# Tuning a minibinder against a phenylacetic acid degradation protein

The target is a bacterial phenylacetic acid degradation protein. The site is a run of strands and their neighbouring loops, mixing hydrophobic side chains with serines, threonines and arginines.

Target sequence: MTKHAGQEPPVPEEDLKRFFKKDVFCNYVGIELKEVFDGRAKAELEIREEHLNGIRIVHGGVIYTLADLAFAAAANSKGRVAVAANASVSFLKSPKGHRLIAEAWEVSSSRTLASYTVHVSDETGELLAVVQGLAYRRPEKIVEVFDRA

Starting minibinder, 88 residues: MDEELQAFIENLARAQGMNPEEYEQMRRDLLEDLADYDSFLEMLAAVMGRNIYEEEGRGGYVPRVEDGQVIIRPISPDDPEYAALLAN

Predicted complex (target, then binder):
């Protein structure tokens, strides 16, 4: 039994994955949302040539974009539309492997603000970056926006 | 009333391009939340919780508010605020 599930029913995982698969920019970068449920998310990408900067290390922007997708997915999985109010990133190490993995989880919340941590690692287990995010939860339910466009 | 909260609301509304109805809704929501705390900074501290690099004992992060901007600032293990983070 989770002590912070709240009164809202969980957003179905497959509906969230389908919603985020429409994110053109994240698809362009090559990000895949692997898991998303109840304030938690996992996203991955395979490192490609276009992700490297001029000295052939992975762009910090690629790492952040992956983390941002995981943060957004985790925040919206709680049922209400969530918008980012703040995010902070610390870059710790360069990847040694060929795949980046972002894992996000809710740290705590008030009724309308919620905080998240994202760890970005590679498949060898090296911690590459940490992101701290703050989200404002709008009254609108995320399921109500799935078909807008 | 809480000046930092008001500035936060205005900054976020501007960043998100909120119309007046969205602005007023966010304002009501956050004011209702604030009723449970002595200040916006106290509310942020409760929401953002404990953020410590535990595997290395290298410190943590604390929220600050400056002109309505939330700033997440690293703190060293020698900072008195670090000990306060560990206590909670």
């Amino acid at each position: 039994m989770t002590k912070h599930a709240g009164q809202e029913p969980p957003v179905p995982e497959e509906d969230l994955k389908r919603f985020f698969k429409k994110d053109v920019f994240c698809n362009y970068v090559g990000i895949e949302l692997k898991e998303v449920f109840d304030g938690r998310a996992k996203a991955e990408l395979e490192i490609r040539e276009e992700h490297l900067n001029g000295i052939r290390i992975v762009h910090g922007g690629v790492i952040y974009t992956l983390a941002d997708l995981a943060f957004a997915a985790a925040a919206n999985s709680k049922g209400r539309v969530a918008v980012a109010a703040n995010a902070s990133v610390s870059f710790l190490k360069s990847p040694k492997g060929h795949r980046l993995i972002a894992e996000a989880w809710e740290v705590s919340s008030s009724r309308t603000l919620a905080s998240y941590t994202v760890h970005v690692s590679d498949e060898t287990g090296e911690l590459l970056a940490v992101v701290q995010g703050l989200a404002y939860r709008r009254p609108e339910k995320i399921v109500e926006v799935f078909d807008r466009a | 009333m809480d000046e930092e909260l008001q500035a936060f609301i205005e900054n976020l509304a501007r960043a998100q391009g909120m119309n007046p109805e969205e602005y007023e809704q966010m304002r009501r929501d956050l004011l209702e939340d604030l009723a449970d705390y002595d200040s916006f900074l106290e509310m942020l501290a409760a929401v953002m919780g404990r953020n410590i690099y535990e595997e290395e004992g290298r410190g943590g992060y604390v929220p600050r508010v400056e002109d309505g901007q939330v700033i997440i600032r690293p703190i060293s293990p020698d900072d008195p605020e670090y000990a306060a983070l560990l206590a909670n």

Initially, the binder's helices cover target A85, L113, L134 and Y136, while its strands lie against target N86, S88, S90 and Q132. Each step makes swaps in the working design, the best binder so far, and is compared with it. All structures and binding changes here come from computation, and none has been measured.

## Step 1: Q to Y at position 16, V to I at position 47

The pair brings a predicted gain, and both swaps enter the working design. In the binder's first helix, Y16 does what glutamine did, resting on target V83 and hydrogen bonding to the backbone of target A84.

In the third helix, I47 stays against target S109, S110 and L113 but leaves A114, and its backbone hydrogen bond moves from target S115 to S108. Either larger side chain may fill its space better.

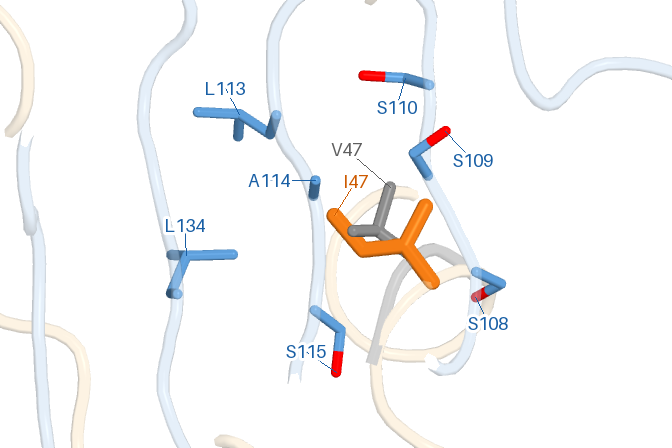
V to I at position 47 near target S108, S109 and L113, with the old side chain gray, the new one orange and target residues blue. These views use one predicted model apiece and draw its polar contacts as dashes; the text follows the consensus of the predictions, so the two can differ.

## Step 2: L to Q at position 12, Y to R at position 37

This variant ranks far lower and is dropped, with no reliable placement on the target. Binder L12, in the first helix, had been lying against target A85 and Y136, while binder Y37 sits in a loop with no lasting contact. A polar amide probably suits that hydrophobic patch poorly, though the arginine could also disturb the binder's fold.

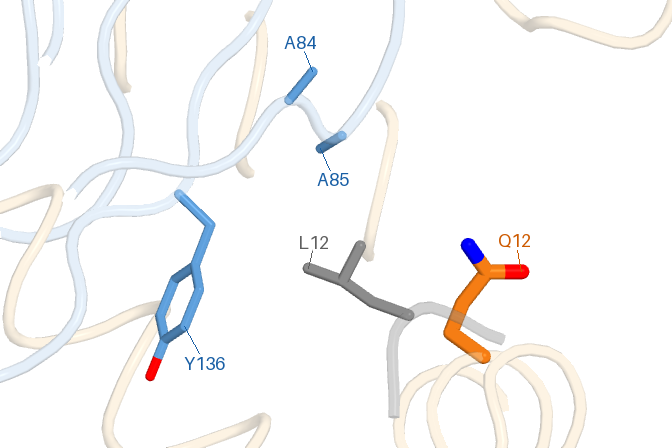
L to Q at position 12, laid onto the earlier design's pose, with target A84, A85 and Y136.

## Step 3: D to K at position 33, M to A at position 48

The predicted loss is large, no convincing complex emerges, and neither swap is kept. Binder D33, in the second helix, had hydrogen bonded to target S110 and T112 and formed a salt bridge with R111. Lysine would put a positive charge beside that arginine, a plausible source of trouble. Alanine also removes the third-helix methionine that reached target L134.

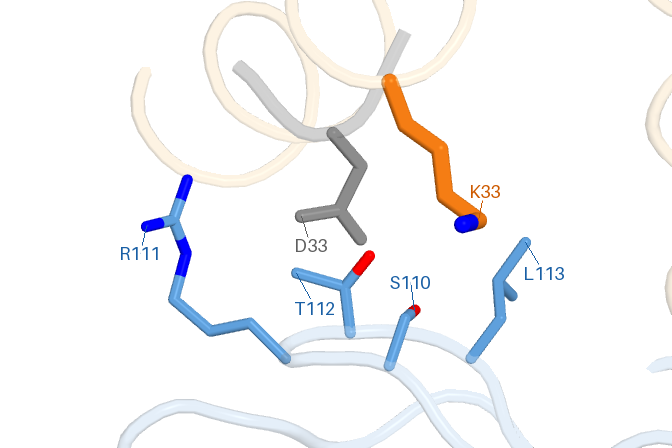
D to K at position 33, with target S110, R111, T112 and L113.

## Step 4: M to F at position 26, E to R at position 55

The variant comes out behind in the prediction and is set aside. In the binder's second helix, F26 keeps methionine's contact with target Y136 and adds T112. Binder position 55, in the first strand, has no stable contact either way. The contacts do not explain the loss.

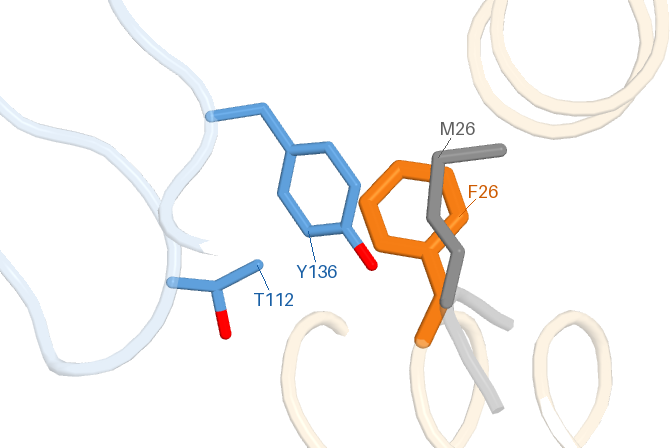
M to F at position 26, with target T112 and Y136.

## Step 5: Y to A at position 16, D to N at position 33

The predicted effect is strongly negative, so the working design stands. Binder A16 only grazes target V83 and loses the hydrogen bond to A84. Binder N33 still hydrogen bonds to target S110 and T112, but a neutral amide cannot form the salt bridge with R111. Binder D36 pairs with that arginine instead, apparently without making up for the lost charge or bulk.

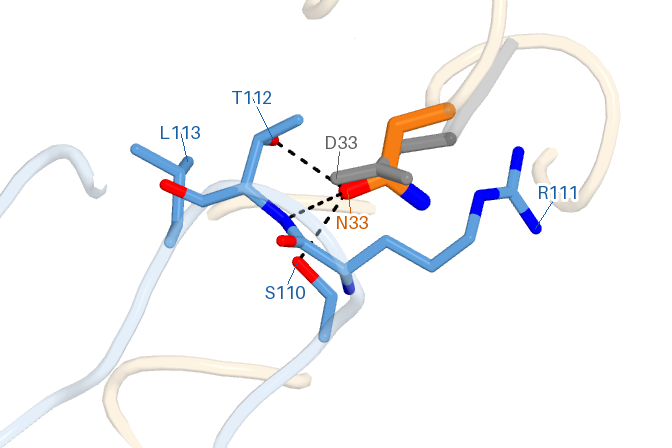
D to N at position 33, with target S110, R111, T112 and L113.

## Step 6: M to S at position 48, E to H at position 54

This pair is far superior by the score and becomes the working design. Binder S48 gives up methionine's contact with target L134 and merely brushes V107, S115 and Q132. In the first strand, binder H54 loses glutamate's faint touch on target H119.

The additions lie elsewhere: binder F40 and M43 settle onto target L113, and binder I52 makes a backbone hydrogen bond to target H119. A smaller residue at 48 may let the binder seat differently, but the swap at 54 could contribute too.

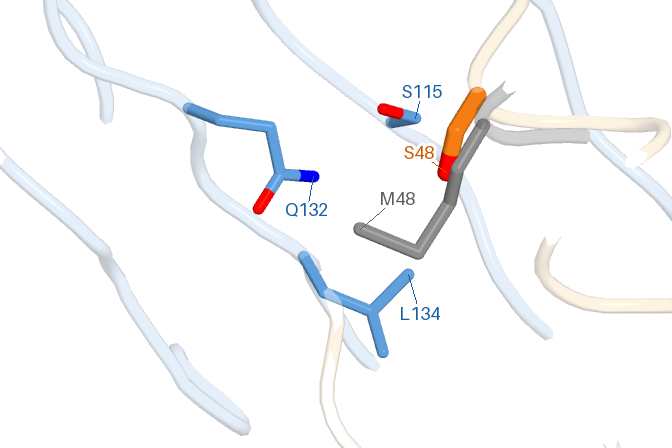
M to S at position 48, with target S115, Q132 and L134.

## Step 7: D to E at position 36, I to G at position 47

A large predicted loss rules this pair out. Binder position 36, in the second helix, holds no steady contact with either acid. Binder G47 surrenders isoleucine's packing against target S108, S109 and L113, and binder I52 loses its bond to target H119. Glycine probably leaves a gap and may loosen the helix.

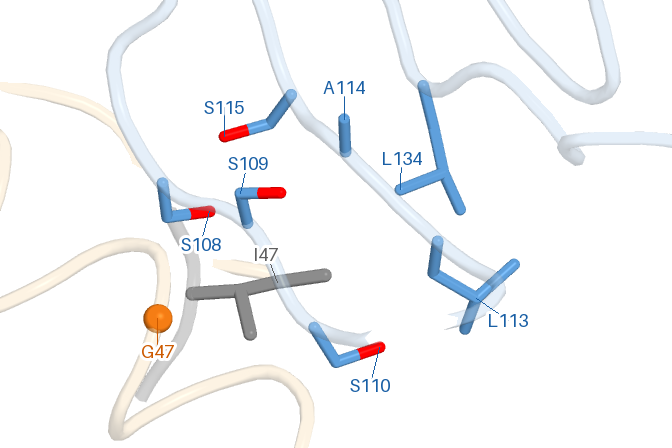
I to G at position 47, with target S108, S109, L113 and their neighbours.

## Step 8: S to M at position 48, I to A at position 52

The variant ranks lower and is not kept. Binder M48 regains target L134, though binder L44 loses it. In the first strand, A52 lacks isoleucine's backbone bond to target H119 and its packing on V130, and scarcely reaches Q132. Both swaps work against the arrangement from step 6, so either could be responsible.

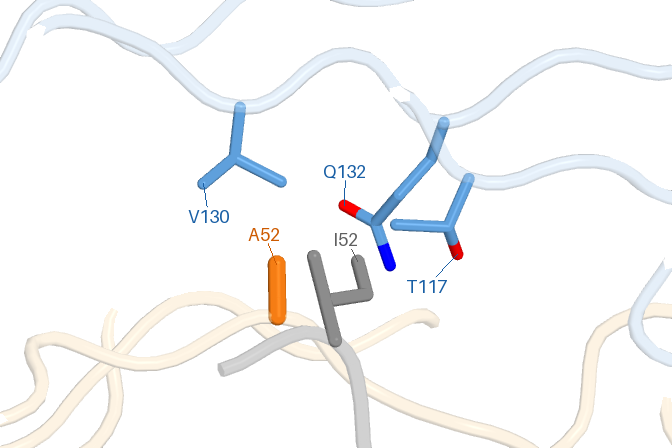
I to A at position 52, with target T117, V130 and Q132.

## Step 9: M to F at position 18, N to D at position 19

The prediction is essentially unchanged, and the working design stays. Both positions lie in the loop after the binder's first helix. Binder F18 leans on target Y136 as methionine did, while position 19 makes no regular contact before or after. This spot seems to accept either hydrophobic side chain.

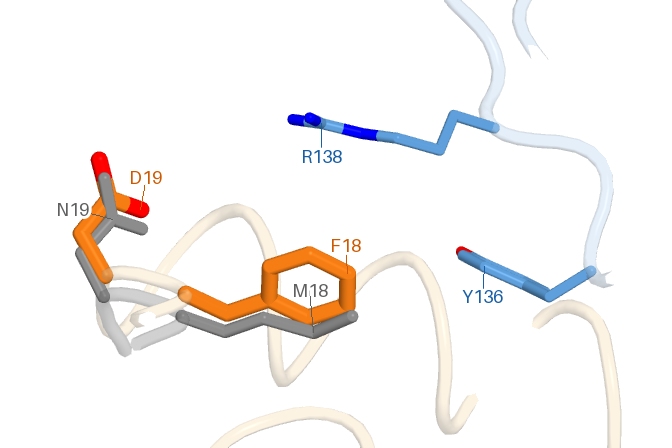
M to F at position 18 and N to D at position 19, with target Y136 and R138.

## Step 10: V to F at position 70, I to L at position 72

These third-strand swaps are far inferior by the score and are discarded. Binder F70 keeps valine's contact with target Q132, adds L134, and makes backbone bonds to N86 and S88. Binder I72, however, had a backbone bond to target S88 and nestled among S88, V89, V130, V131 and Q132, whereas leucine retains only Q132. Isoleucine's branch near the backbone may fit better here, or the bulky phenylalanine may displace the strand.

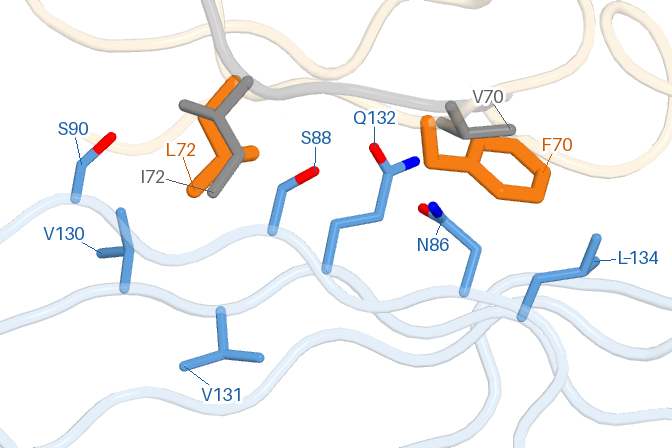
V to F at position 70 and I to L at position 72, with target N86, S88, Q132 and their neighbours.

## Step 11: D to W at position 36, I to T at position 72

The predicted effect is negative, and neither swap carries forward. Binder W36 finds no steady partner, just as aspartate had none. Binder T72 preserves the backbone bond to target S88 and adds a side-chain bond to that residue's backbone, but loses isoleucine's packing. Threonine branches like isoleucine, so it may hold the strand in place while offering too little hydrophobic surface.

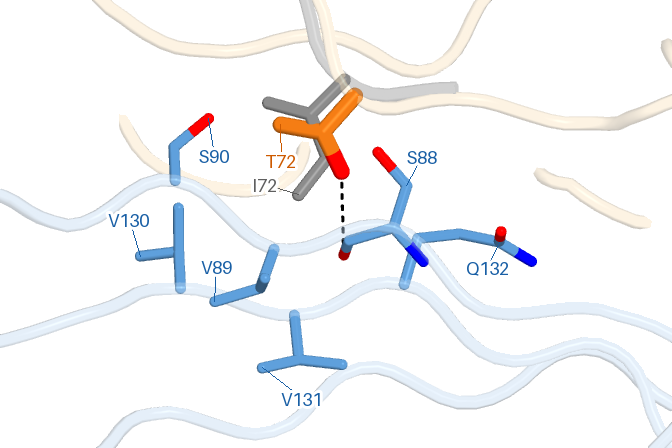
I to T at position 72, with target S88, V89, V130 and their neighbours.

## Step 12: I to V at position 47, I to M at position 72

The pair comes out far behind in the prediction and is dropped. Binder V47 still meets target S109 and L113, exchanging S108 for S110 and A114. Binder M72, like leucine, keeps only target Q132 and loses the S88 bond. That again suggests shape matters at 72, although the valine may share the cost.

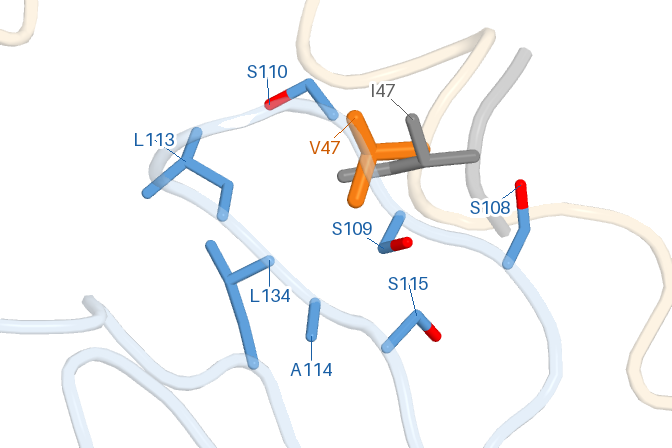
I to V at position 47, with target S108, S109, S110, L113 and their neighbours.

## Step 13: Y to F at position 16, I to R at position 72

Here the predicted loss is large, leaving the working design in place. Binder F16 stays on target V83 but has no hydroxyl to bond with A84. Binder R72 keeps none of isoleucine's contacts, and binder I52 comes away from target H119 and V130. A long, charged side chain seems poorly suited to the valine-lined spot at 72.

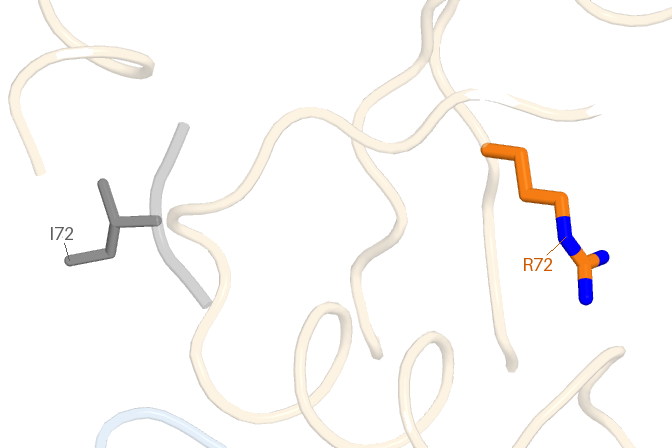
I to R at position 72, with the old binder laid onto the new pose and no target residue close enough to draw.

## Step 14: Y to Q at position 16, D to E at position 33

This variant is inferior by the score and is passed over. Binder Q16 touches target V83, this time without the A84 bond. Binder E33 retains the hydrogen bonds to target S110 and T112 but loses the R111 salt bridge. The charge is the same, so the extra length may misplace it, though the change at 16 could matter as well.

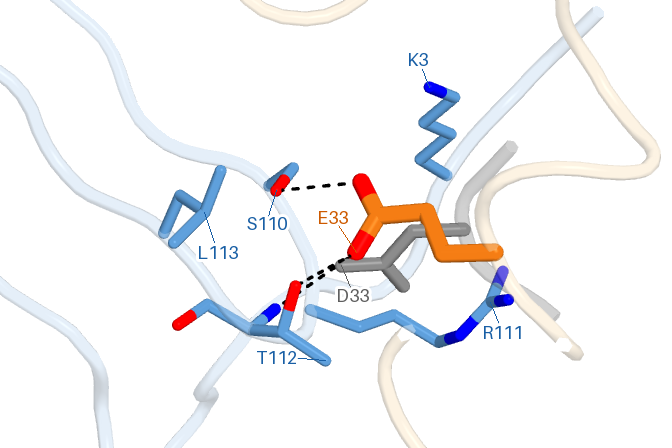
D to E at position 33, with target S110, R111, T112 and their neighbours.

## Step 15: E to N at position 22, S to R at position 48

The variant ranks much lower and is not adopted. In the binder's second helix, neutral N22 gives up glutamate's salt bridge with target R138. Binder R48 goes beyond serine's light touch, hydrogen bonding to target N86 and, through its backbone, to S115. Yet binder I52 loses target H119 and V130, consistent with a long residue at 48 disturbing how the binder sits.

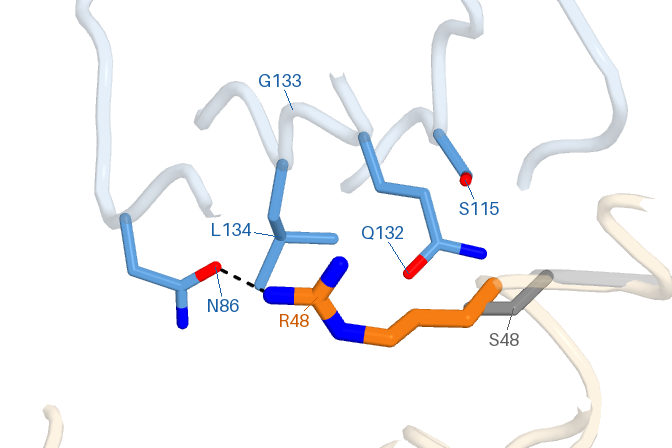
S to R at position 48, with target N86, S115, Q132, G133 and L134.

## Step 16: D to E at position 33, I to F at position 52

The predicted effect is sharply negative, and both swaps are left behind. Binder E33 again misses the salt bridge with target R111. Binder F52 loses isoleucine's hold on target H119, V130 and Q132. The drop exceeds that of step 14, which shared the glutamate, hinting that the ring fits poorly at 52.

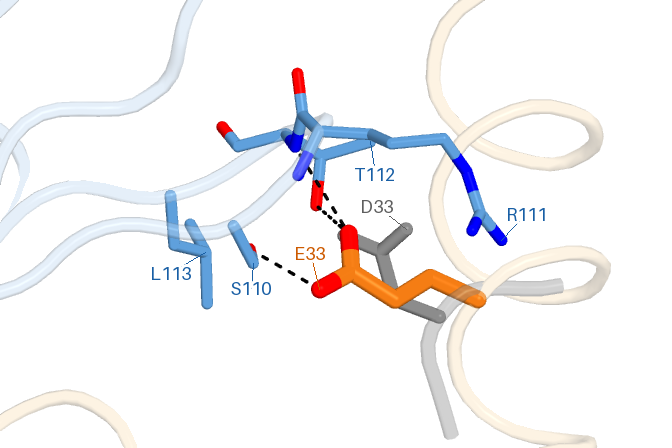
D to E at position 33, with target S110, R111, T112 and L113.

## Step 17: F to V at position 40, I to L at position 52

This combination falls far behind in the prediction and is discarded. In the third helix, binder V40 no longer reaches target L113 as phenylalanine did, and binder M43 and L44 lose target L113 and L134, respectively. Binder L52 keeps target V130 and Q132 and adds T117, but lacks the H119 backbone bond. Weaker helix packing and a shifted strand are both plausible causes.

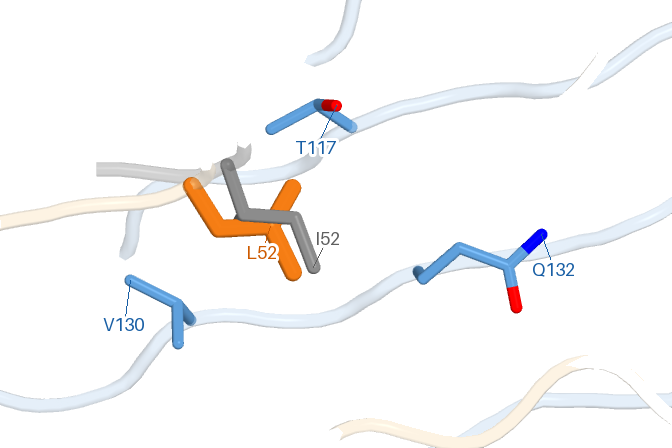
I to L at position 52, with target T117, V130 and Q132.

## Step 18: D to E at position 36, I to A at position 52

The result is a large predicted loss, so nothing carries forward. Binder E36, like aspartate, has no settled target contact. Binder A52 loses target H119, V130 and Q132 and only skims T117. Alanine looks too small here, as in step 8, although an indirect effect of the glutamate cannot be excluded.

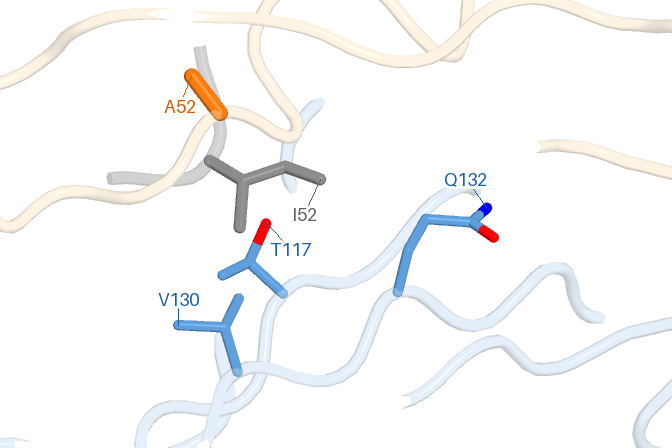
I to A at position 52, with target T117, V130 and Q132.

## Step 19: Y to M at position 16, D to Y at position 29

The variant ranks about level, and the working design is retained. Binder M16 keeps target V83 and trades the A84 hydrogen bond for contact with R138. In the second helix, binder Y29 keeps aspartate's contact with target T112 and adds P139. The A84 bond therefore seems dispensable, at least alongside this new packing.

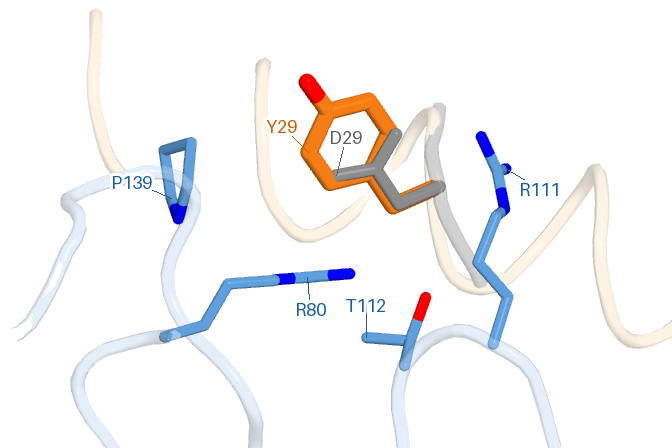
D to Y at position 29, with target R80, R111, T112 and P139.

## What this target wants from a binder

The best design is the one from step 6, which ranks far above the start and has a confidently predicted interface. It carries Q to Y at position 16, V to I at position 47, M to S at position 48 and E to H at position 54.

Final sequence: MDEELQAFIENLARAYGMNPEEYEQMRRDLLEDLADYDSFLEMLAAISGRNIYHEEGRGGYVPRVEDGQVIIRPISPDDPEYAALLAN

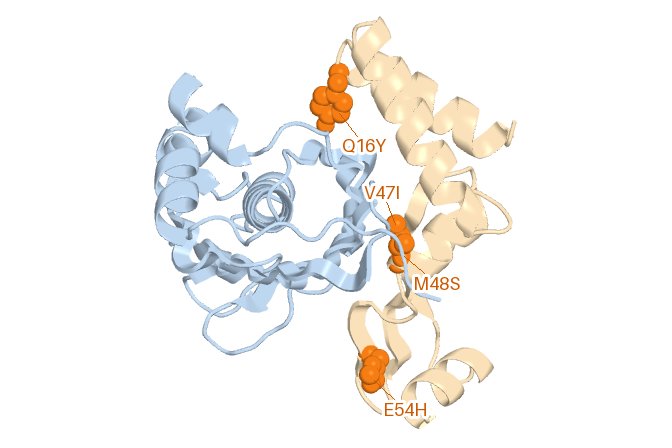
The final complex, with the target pale blue, the binder pale orange and side chains that differ from the start as orange spheres.

Every swap came with a partner, so the lessons for single positions are inferences. The predictions favor hydrophobic cover over target A85, L113, L134 and Y136, supplied by binder F8, L12, M18, M26, L30, F40, M43, L44 and I47. Binder position 16 suits a sizeable residue, such as tyrosine or methionine, against target V83.

On the binder's strands, they favor isoleucine at both 52 and 72, packing on target V130 and Q132 while the backbone bonds to target H119 and S88. A small serine at binder position 48 appears to accommodate that arrangement. For the target's arginines, they favor acids: binder E22 facing R138, and the short D33 facing R111 while bonding to S110 and T112.

The predictions argue against losing those charges, putting a polar residue at binder position 12, shrinking 40 or 47, lengthening 48, or replacing either strand isoleucine, even with leucine.